The target was a tRNA-guanine(15) transglycosylase-like domain-containing protein from the FCB group, possibly a single domain of it: MGVGFPEDLVAAVERGVDLFDCVAPTRNGRNGSAFTPDGPVNIRNAEHREDPRPLDATCDCETCTTFSRGYLRHLFMAEELLGLRLLSLHNVRYLIRLAGEMRAAIRRSAFGPWAAEWRRRYLHSGSA

The starting design was an 87-residue minibinder with three helices: HSSSSSSSSRRRRAELLEQLEEAMEEAEDLYEAFVDSDDDDDDDDAFEAFAKAMAKVFAVFREAFREDGFSPEDLEAFLEFFRAIAS

Here is the predicted structure of the unmutated complex.
């Protein structure tokens, strides 16, 4: 069940816009959080210390095609500005690609099914 | 033929898709400028410009979900997406 009443809907939309302005890709990149199709990844997490995987194997940005999670974690733990830039670059690219997928789903009149599958995967709502 | 309601919904949808394409092209241009910039001093300005371009993209989506061509369920899905990336 989503937002049930008009005023709740208006407030939720306004809050969503405010949150986007405040927590845009730059903030998440600075905090070590990367958007991926399977949800956010915090690159500072110890599991990534020697992790050879890219942030997102489906992404075409320089970060994902050039650097491993382990390398990015190293940059973050060393407080290197390059790490912040590389994560932000990825997060920007992810949002551009996601907006493109949303537009394509609207074009083929399939936004509802697309959004449900996206939510299921990103929020892990169909798996424990 | 006369198809006022059905025709109106198709025109609104086409207009919104065109607005989305234009806003996304602006975001792509800003992304490419950011990729080409090696100057860390300009990163905050570039990301602010990109954030504004993306906010415009999502504002067009929000307007789409208030029109008859999109459902309240689609708006809810959009808001849940926004909350997910903000957390």
């Amino acid at each position: 069940m989503g937002v049930g009443f008009p005023e709740d809907l208006v407030a939720a939309v306004e809050r969503g816009v405010d949150l986007f302005d405040c927590v845009a890709p730059t903030r998440n990149g600075r905090n070590g959080s990367a958007f991926t199709p399977d949800g956010p990844v915090n690159i500072r997490n110890a599991e990534h210390r020697e992790d050879p995987r890219p942030l997102d194997a489906t992404c075409d940005c320089e970060t994902c095609t050039t650097f491993s999670r382990g390398y990015l974690r190293h940059l973050f733990m060393a407080e290197e500005l390059l790490g912040l830039r590389l994560l932000s670059l990825h997060n920007v690219r992810y949002l551009i690609r996601l907006a493109g997928e949303m537009r394509a789903a609207i074009r083929r009149s399939a936004f509802g099914p697309w959004a449900a599958e996206w939510r299921r995967r990103y929020l892990h709502s169909g798996s424990a | 033929h006369s198809s006022s309601s059905s025709s109106s919904s198709r025109r609104r949808r086409a207009e919104l898709l065109e607005q989305l394409e234009e806003a996304m092209e602006e975001a792509e241009d800003l992304y490419e400028a950011f990729v080409d910039s090696d100057d860390d001093d300009d990163d905050d300005d570039a990301f602010e410009a990109f954030a504004k371009a993306m906010a415009k993209v999502f504002a067009v989506f929000r307007e789409a979900f208030r029109e008859d061509g999109f459902s309240p369920e689609d708006l809810e899905a959009f808001l849940e997406f926004f909350r997910a990336i903000a957390s």

The site was mostly helical. Binder helices 1 and 2 lay along the target stretch from R85 to I106, where hydrophobic side chains were interspersed with arginines. Helix 3 reached target L19 and F20 on one side and F111, W118, Y122 and L123 on the other.

All structures and binding effects here were computed, not measured, and may be mistaken. Each variant carried substitutions in the binder and was compared with the incumbent, the best design up to that point.

## Variant 1

A27→Y + F78→Q changed a helix 1 alanine that grazed target I96 and a helix 3 phenylalanine that rested on target M102. Predicted binding was essentially unchanged, and the starting design stayed. Y27 packed on target V92 and I96 and hydrogen-bonded to the V92 backbone, while Q78 made only glancing contact. A gain may have offset a loss.

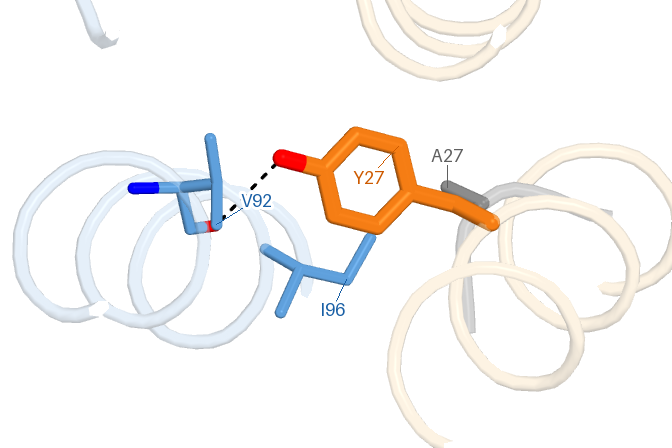
A27→Y beside target V92 and I96, with the old side chain gray, the new one orange and target residues blue. Here and below, any dashes link polar atoms that lie close in one sampled model; the text follows the consensus of the predictions, so the two can differ.

## Variant 2

In L17→N + D40→P, the leucine had packed on target I106 and R107, its backbone hydrogen-bonding to R103; the aspartate had only brushed target R85. The modelled interface held level, so neither was kept. N17 scarcely reached the target and P40 had no lasting contact, suggesting that the leucine's packing was dispensable.

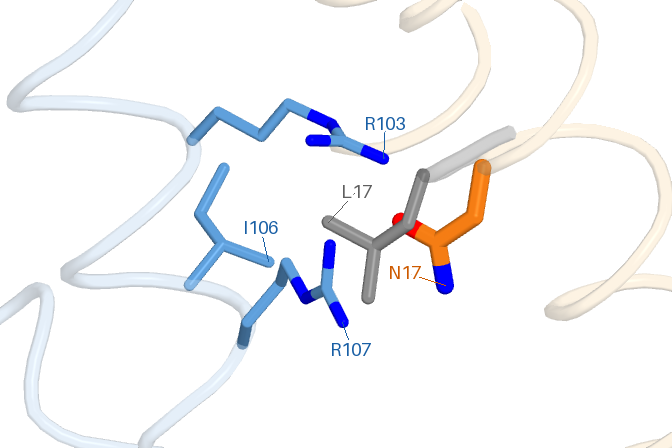
L17→N near target R103, I106 and R107.

## Variant 3

D74→V + F82→N altered helix 3, where D74 lay against target F111 and F82 against target G16, L19 and F20. The model rated this variant about as likely to bind, and the incumbent stood. V74 still met F111, but N82 lost most of the ring's packing. A new contact between binder I85 and target V23 may have compensated.

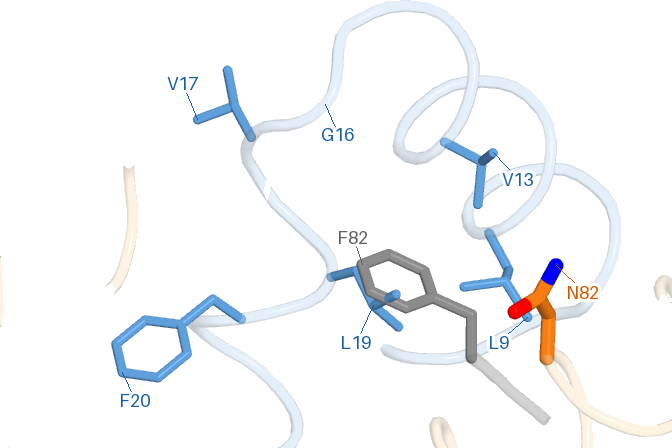
F82→N among target V13, G16, L19 and F20.

## Variant 4

S37→E + E76→V replaced a loop serine whose backbone hydrogen-bonded to target R85 and a glutamate that skimmed target M1 and G2. Predicted binding was weaker, and the pair was dropped. E37 hardly met R85, despite its opposite charge, and V76 had no stable partner. The lost backbone bond was a plausible cause, though not an isolated one.

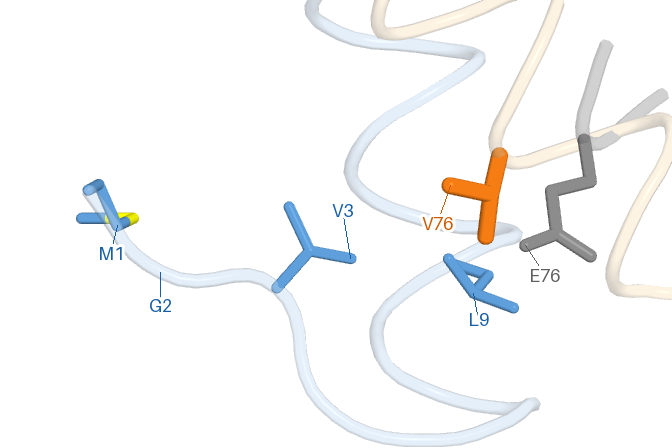
E76→V near target M1, G2, V3 and L9.

## Variant 5

L17→D + F65→I revisited the leucine beside target R103, I106 and R107 and changed a helix 2 ring that lay on target F111. Predicted binding hardly moved, leaving the incumbent in place. D17 formed salt bridges with both arginines, and I65 kept the F111 contact. Exposed salt bridges often add little, because water already solvates the charges well.

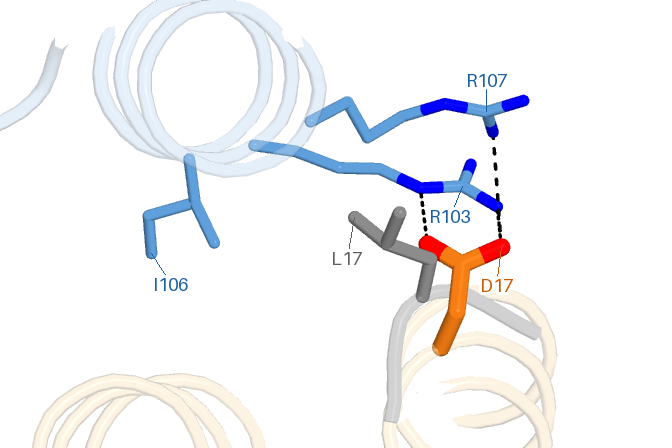
L17→D with target R103, I106 and R107.

## Variant 6

R13→Y + E28→Q removed charges from helix 1. R13 had hydrogen-bonded to target S109 and the I106 and R107 backbones; E28 had paired with target R93 and packed on I96. The modelled interface deteriorated, and the variant was discarded. The pose shifted, with Y13 holding only to I106 and Q28 hydrogen-bonding to R93. Either diminished polar attachment could have been responsible.

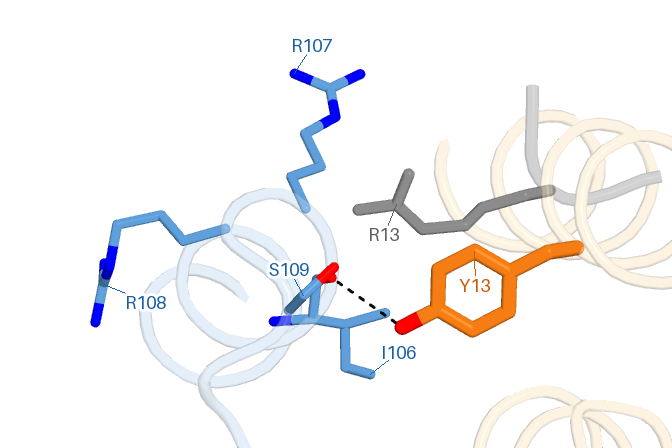
R13→Y beside target I106, R107, R108 and S109.

## Variant 7

A84→I enlarged a helix 3 residue that touched target Y122 and L123. This variant was expected to be a stronger binder and became the incumbent. I84 kept those partners and also reached target W118 and R119, while its binder neighbour I85 gained Y122. The branched hydrophobic side chain probably filled space that alanine had left empty.

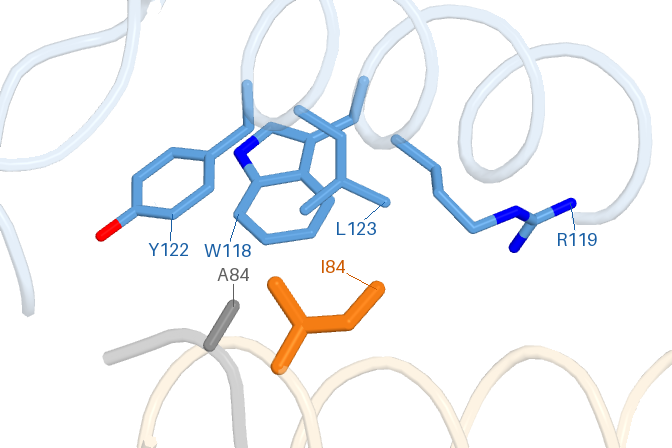
A84→I against target W118, R119, Y122 and L123.

## Variant 8

A86→Y put a ring near the end of helix 3, where alanine had no persistent target contact. Predicted binding stayed much the same, and the tyrosine was not retained. Y86 packed on target L19, but perhaps buried too little surface at this edge to matter.

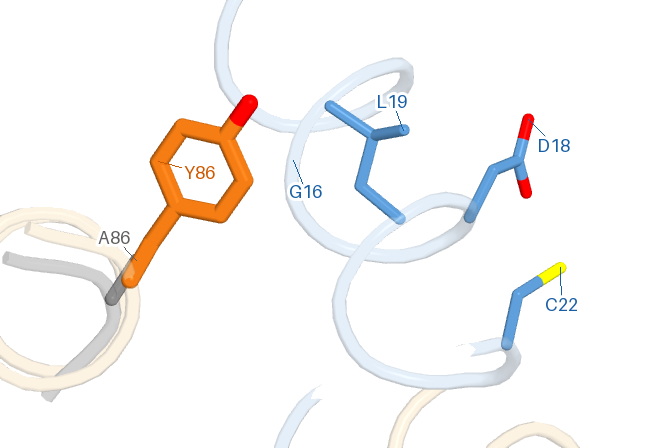
A86→Y near target G16, D18, L19 and C22.

## Variant 9

E76→Y replaced a helix 3 glutamate that had no steady partner in the incumbent. The variant was neither more nor less likely to bind, by the model, and was set aside. Y76 reached target F5 and L9, apparently another peripheral patch with little to offer.

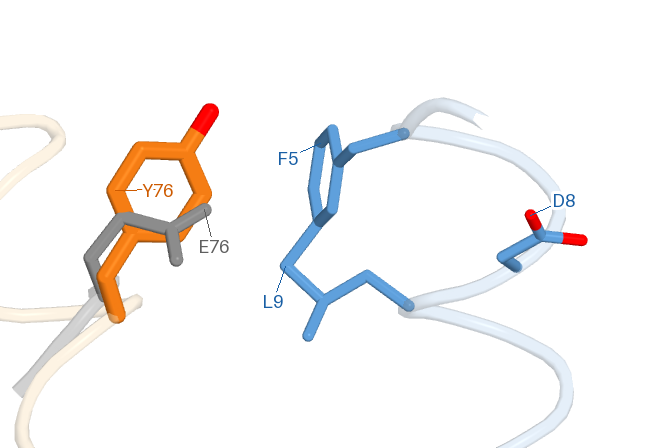
E76→Y near target F5, D8 and L9.

## Variant 10

F58→L shrank a helix 2 residue that by then only grazed target M102. Predicted binding weakened, so phenylalanine stayed. L58 packed on target V17, while binder I84 lost target R119 and binder I85 lost target Y122. The ring may have supported helix 3 indirectly, since its own contact explained little.

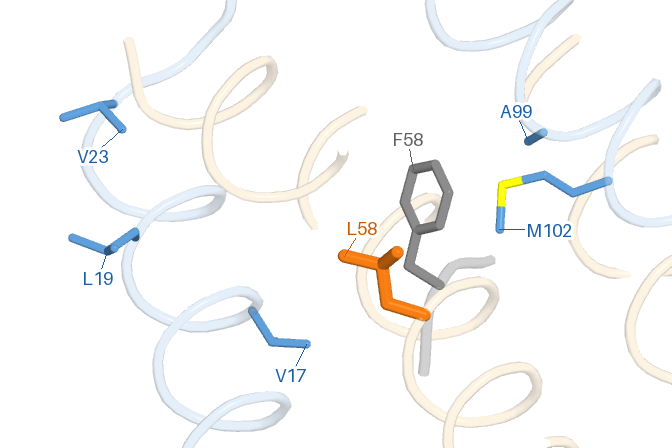
F58→L among target V17, L19, V23, A99 and M102.

## Variant 11

R13→I + F61→G changed the arginine bonded to the target I106 backbone and a helix 2 ring nestled among target A99, M102, R103 and I106. The modelled interface deteriorated sharply, and both were rejected. Neither new residue held any contact. Glycine leaves a cavity and destabilizes helices, making it the likelier culprit, although R13→I may have contributed.

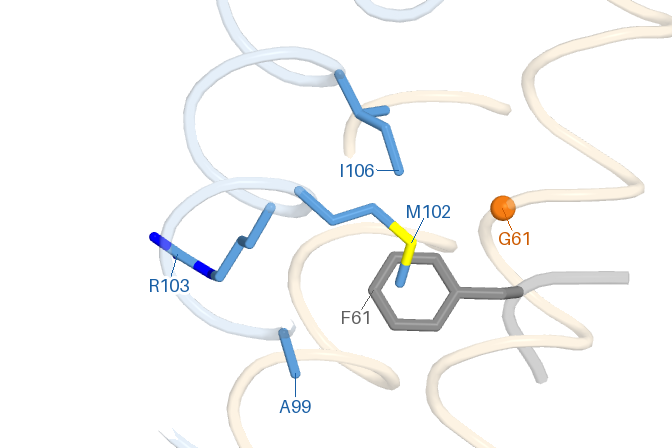
F61→G with target A99, M102, R103 and I106.

## Variant 12

I85→N put a polar group where helix 3 packed on target F35, W118 and Y122. The result was less likely to bind, by the model, and isoleucine remained. The pose shifted, N85 retained only F35, and binder I84 lost target W118 and R119. An amide, which needs hydrogen-bond partners, was probably a poor match for this aromatic surface.

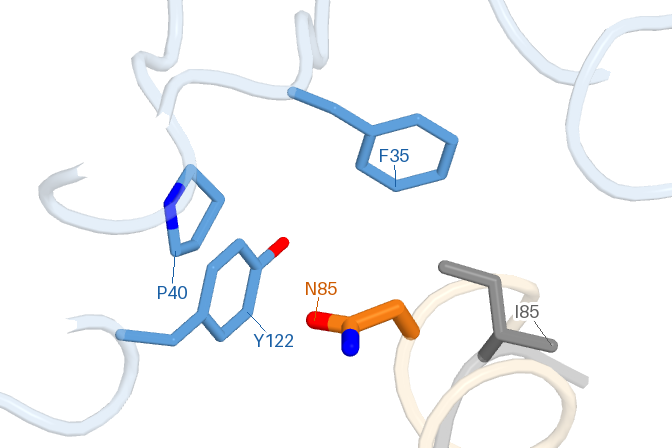
I85→N near target F35, P40 and Y122, with the old binder laid onto the new pose.

## Variant 13

A86→V returned to the unengaged alanine of helix 3. There was no appreciable change in predicted binding, and the incumbent carried on. Like tyrosine before it, valine touched target L19, reinforcing the impression that extra bulk here earned little.

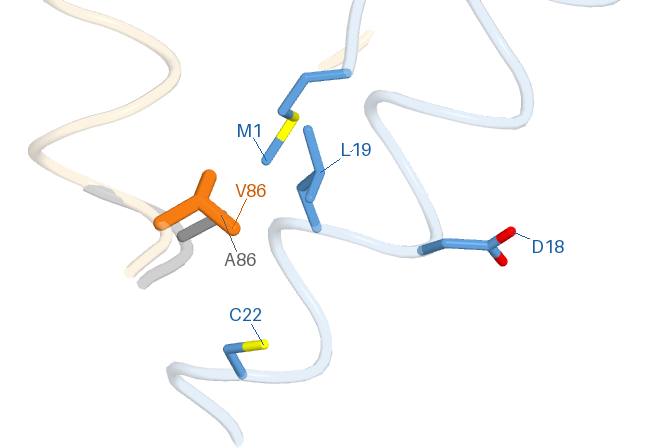
A86→V near target M1, D18, L19 and C22.

## Variant 14

F65→Y added a hydroxyl to the ring that lay on target I106 and F111. The variant was expected to be a weaker binder and went no further. Y65 packed on target P6 and L9 instead. Since isoleucine had stayed on F111 in variant 5, that patch seemed to tolerate a smaller nonpolar group better than a longer, polar-tipped one.

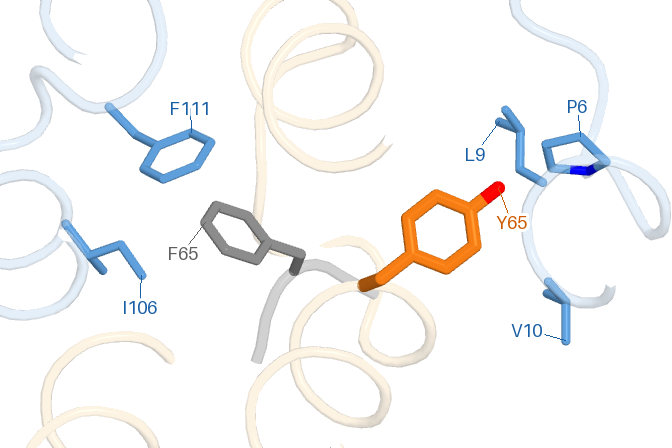
F65→Y among target P6, L9, I106 and F111.

## Variant 15

F65→W + L79→Y enlarged the same ring on target I106 and F111, along with a helix 3 leucine touching target A12. Predicted binding was far weaker, and neither survived. W65 left its patch for target L9, Y79 packed on target L9 and V13, and binder D74 lost target F111. Crowding of large rings around L9 may have compounded the lost packing.

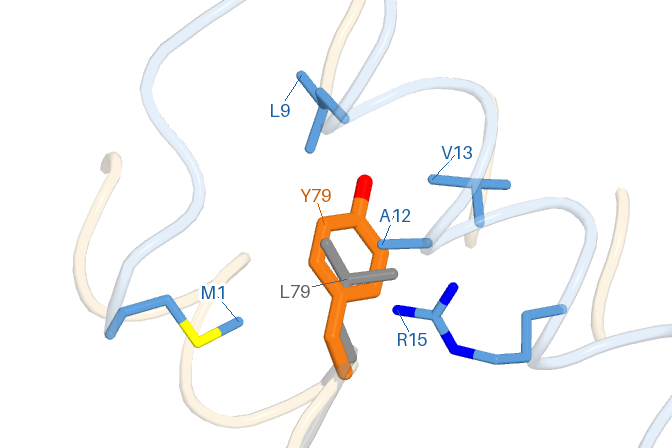
L79→Y beside target L9, A12, V13 and R15.

## Variant 16

L20→F + F61→Y changed a helix 1 leucine on target R103 and the ring among target A99, M102, R103 and I106. The model judged this variant much less likely to bind, so the incumbent held. Binder F20 now packed on A99 and R103, while Y61 kept only M102 and I106. The enlarged side chains may have competed for space, or the hydroxyl may have resisted burial.

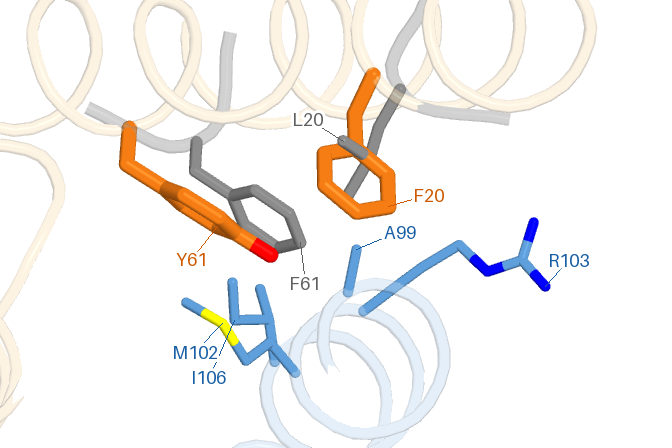
L20→F + F61→Y against target A99, M102, R103 and I106.

## Variant 17

A51→E + F81→M replaced a helix 2 alanine that brushed target F20 and a helix 3 ring on target L98, M102 and W118. The modelled interface improved, making this the incumbent. In a shifted pose, E51 packed on target F20 and T26 and hydrogen-bonded to T26. M81 kept the ring's partners and added target W114. Both the new bond and methionine's flexible fit could have helped.

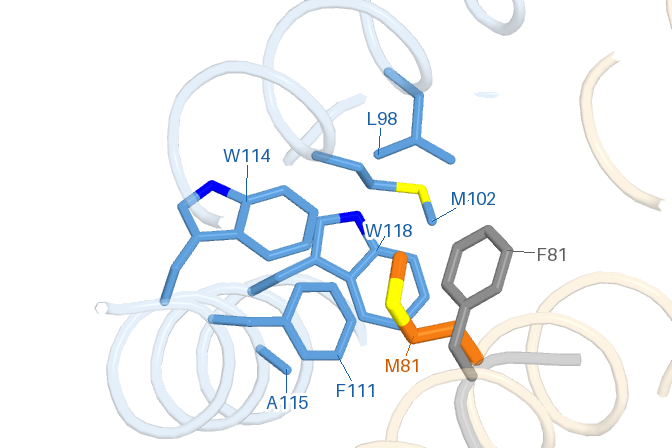
F81→M among target L98, M102, W114 and W118.

## Variant 18

R13→I + F70→W changed an arginine that now just skimmed target I106 and a loop phenylalanine packed against it. Predicted binding was weaker, and the pair was abandoned. I13 made no lasting contact, W70 remained on I106, and binder F78 lost target L19. These small differences did not clearly explain the decline.

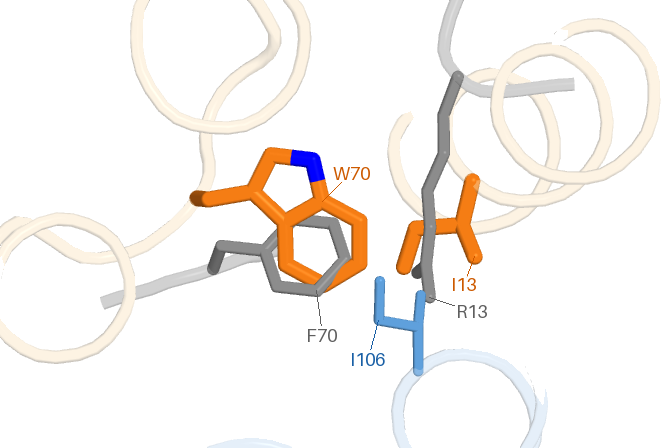
R13→I + F70→W near target I106.

## Variant 19

F47→L + F82→M removed a helix 2 ring on target T26, S88 and V92 and a helix 3 ring on target L19 and V23. This variant was expected to be a stronger binder and took over as incumbent. L47 touched only S88, and M82 packed on L19 and target C22. Binder V35 gained a backbone hydrogen bond to target R85, and binder E51 reached target V23. Slimmer side chains may have let the helices settle, though neither substitution was tested alone.

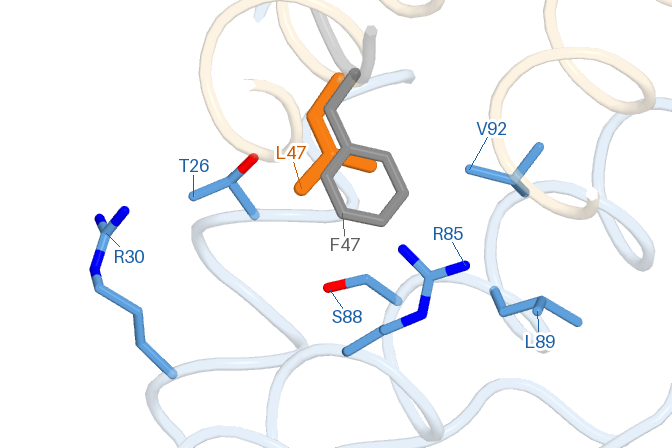
F47→L near target T26, R85, S88 and V92.

## The design and its target

The best design overall was variant 19, carrying F47→L + A51→E + F81→M + F82→M + A84→I. Its predicted binding was far stronger than the start's, and its interface was modelled with confidence.

Its sequence was: HSSSSSSSSRRRRAELLEQLEEAMEEAEDLYEAFVDSDDDDDDDDALEAFEKAMAKVFAVFREAFREDGFSPEDLEAFLEMMRIIAS

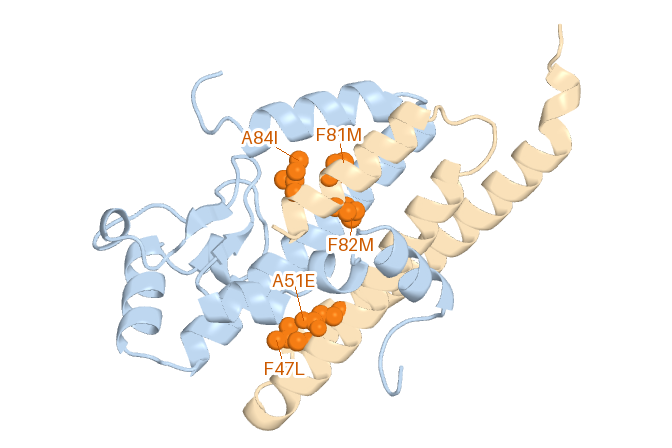
The whole final complex, with the target pale blue, the binder pale orange and side chains that differ from the start as orange spheres.

The predictions favored well-fitted hydrophobic packing. The clearest evidence was for branched nonpolar side chains at binder positions 84 and 85, facing the target surface around W118, and for phenylalanine at 58. They also favored F61 in the pocket of target A99, M102, R103 and I106, and phenylalanine, or possibly isoleucine, at 65 against target F111. Leucine at 47, methionines at 81 and 82, and a glutamate at 51 bonding to target T26 were supported only in pairs.

Around this core, binder Y31 and F34 covered target L89, and target R85 was held by binder D43 and the backbones of binder residues 34, 35 and 37. Every variant that replaced binder R13 fared worse, though always alongside another substitution.

The predictions argued against asparagine at binder position 85, leucine at 58 and larger rings at 65 and, less directly, against glycine or tyrosine at 61. Added contacts at 17, 76 and 86 brought no evident predicted benefit.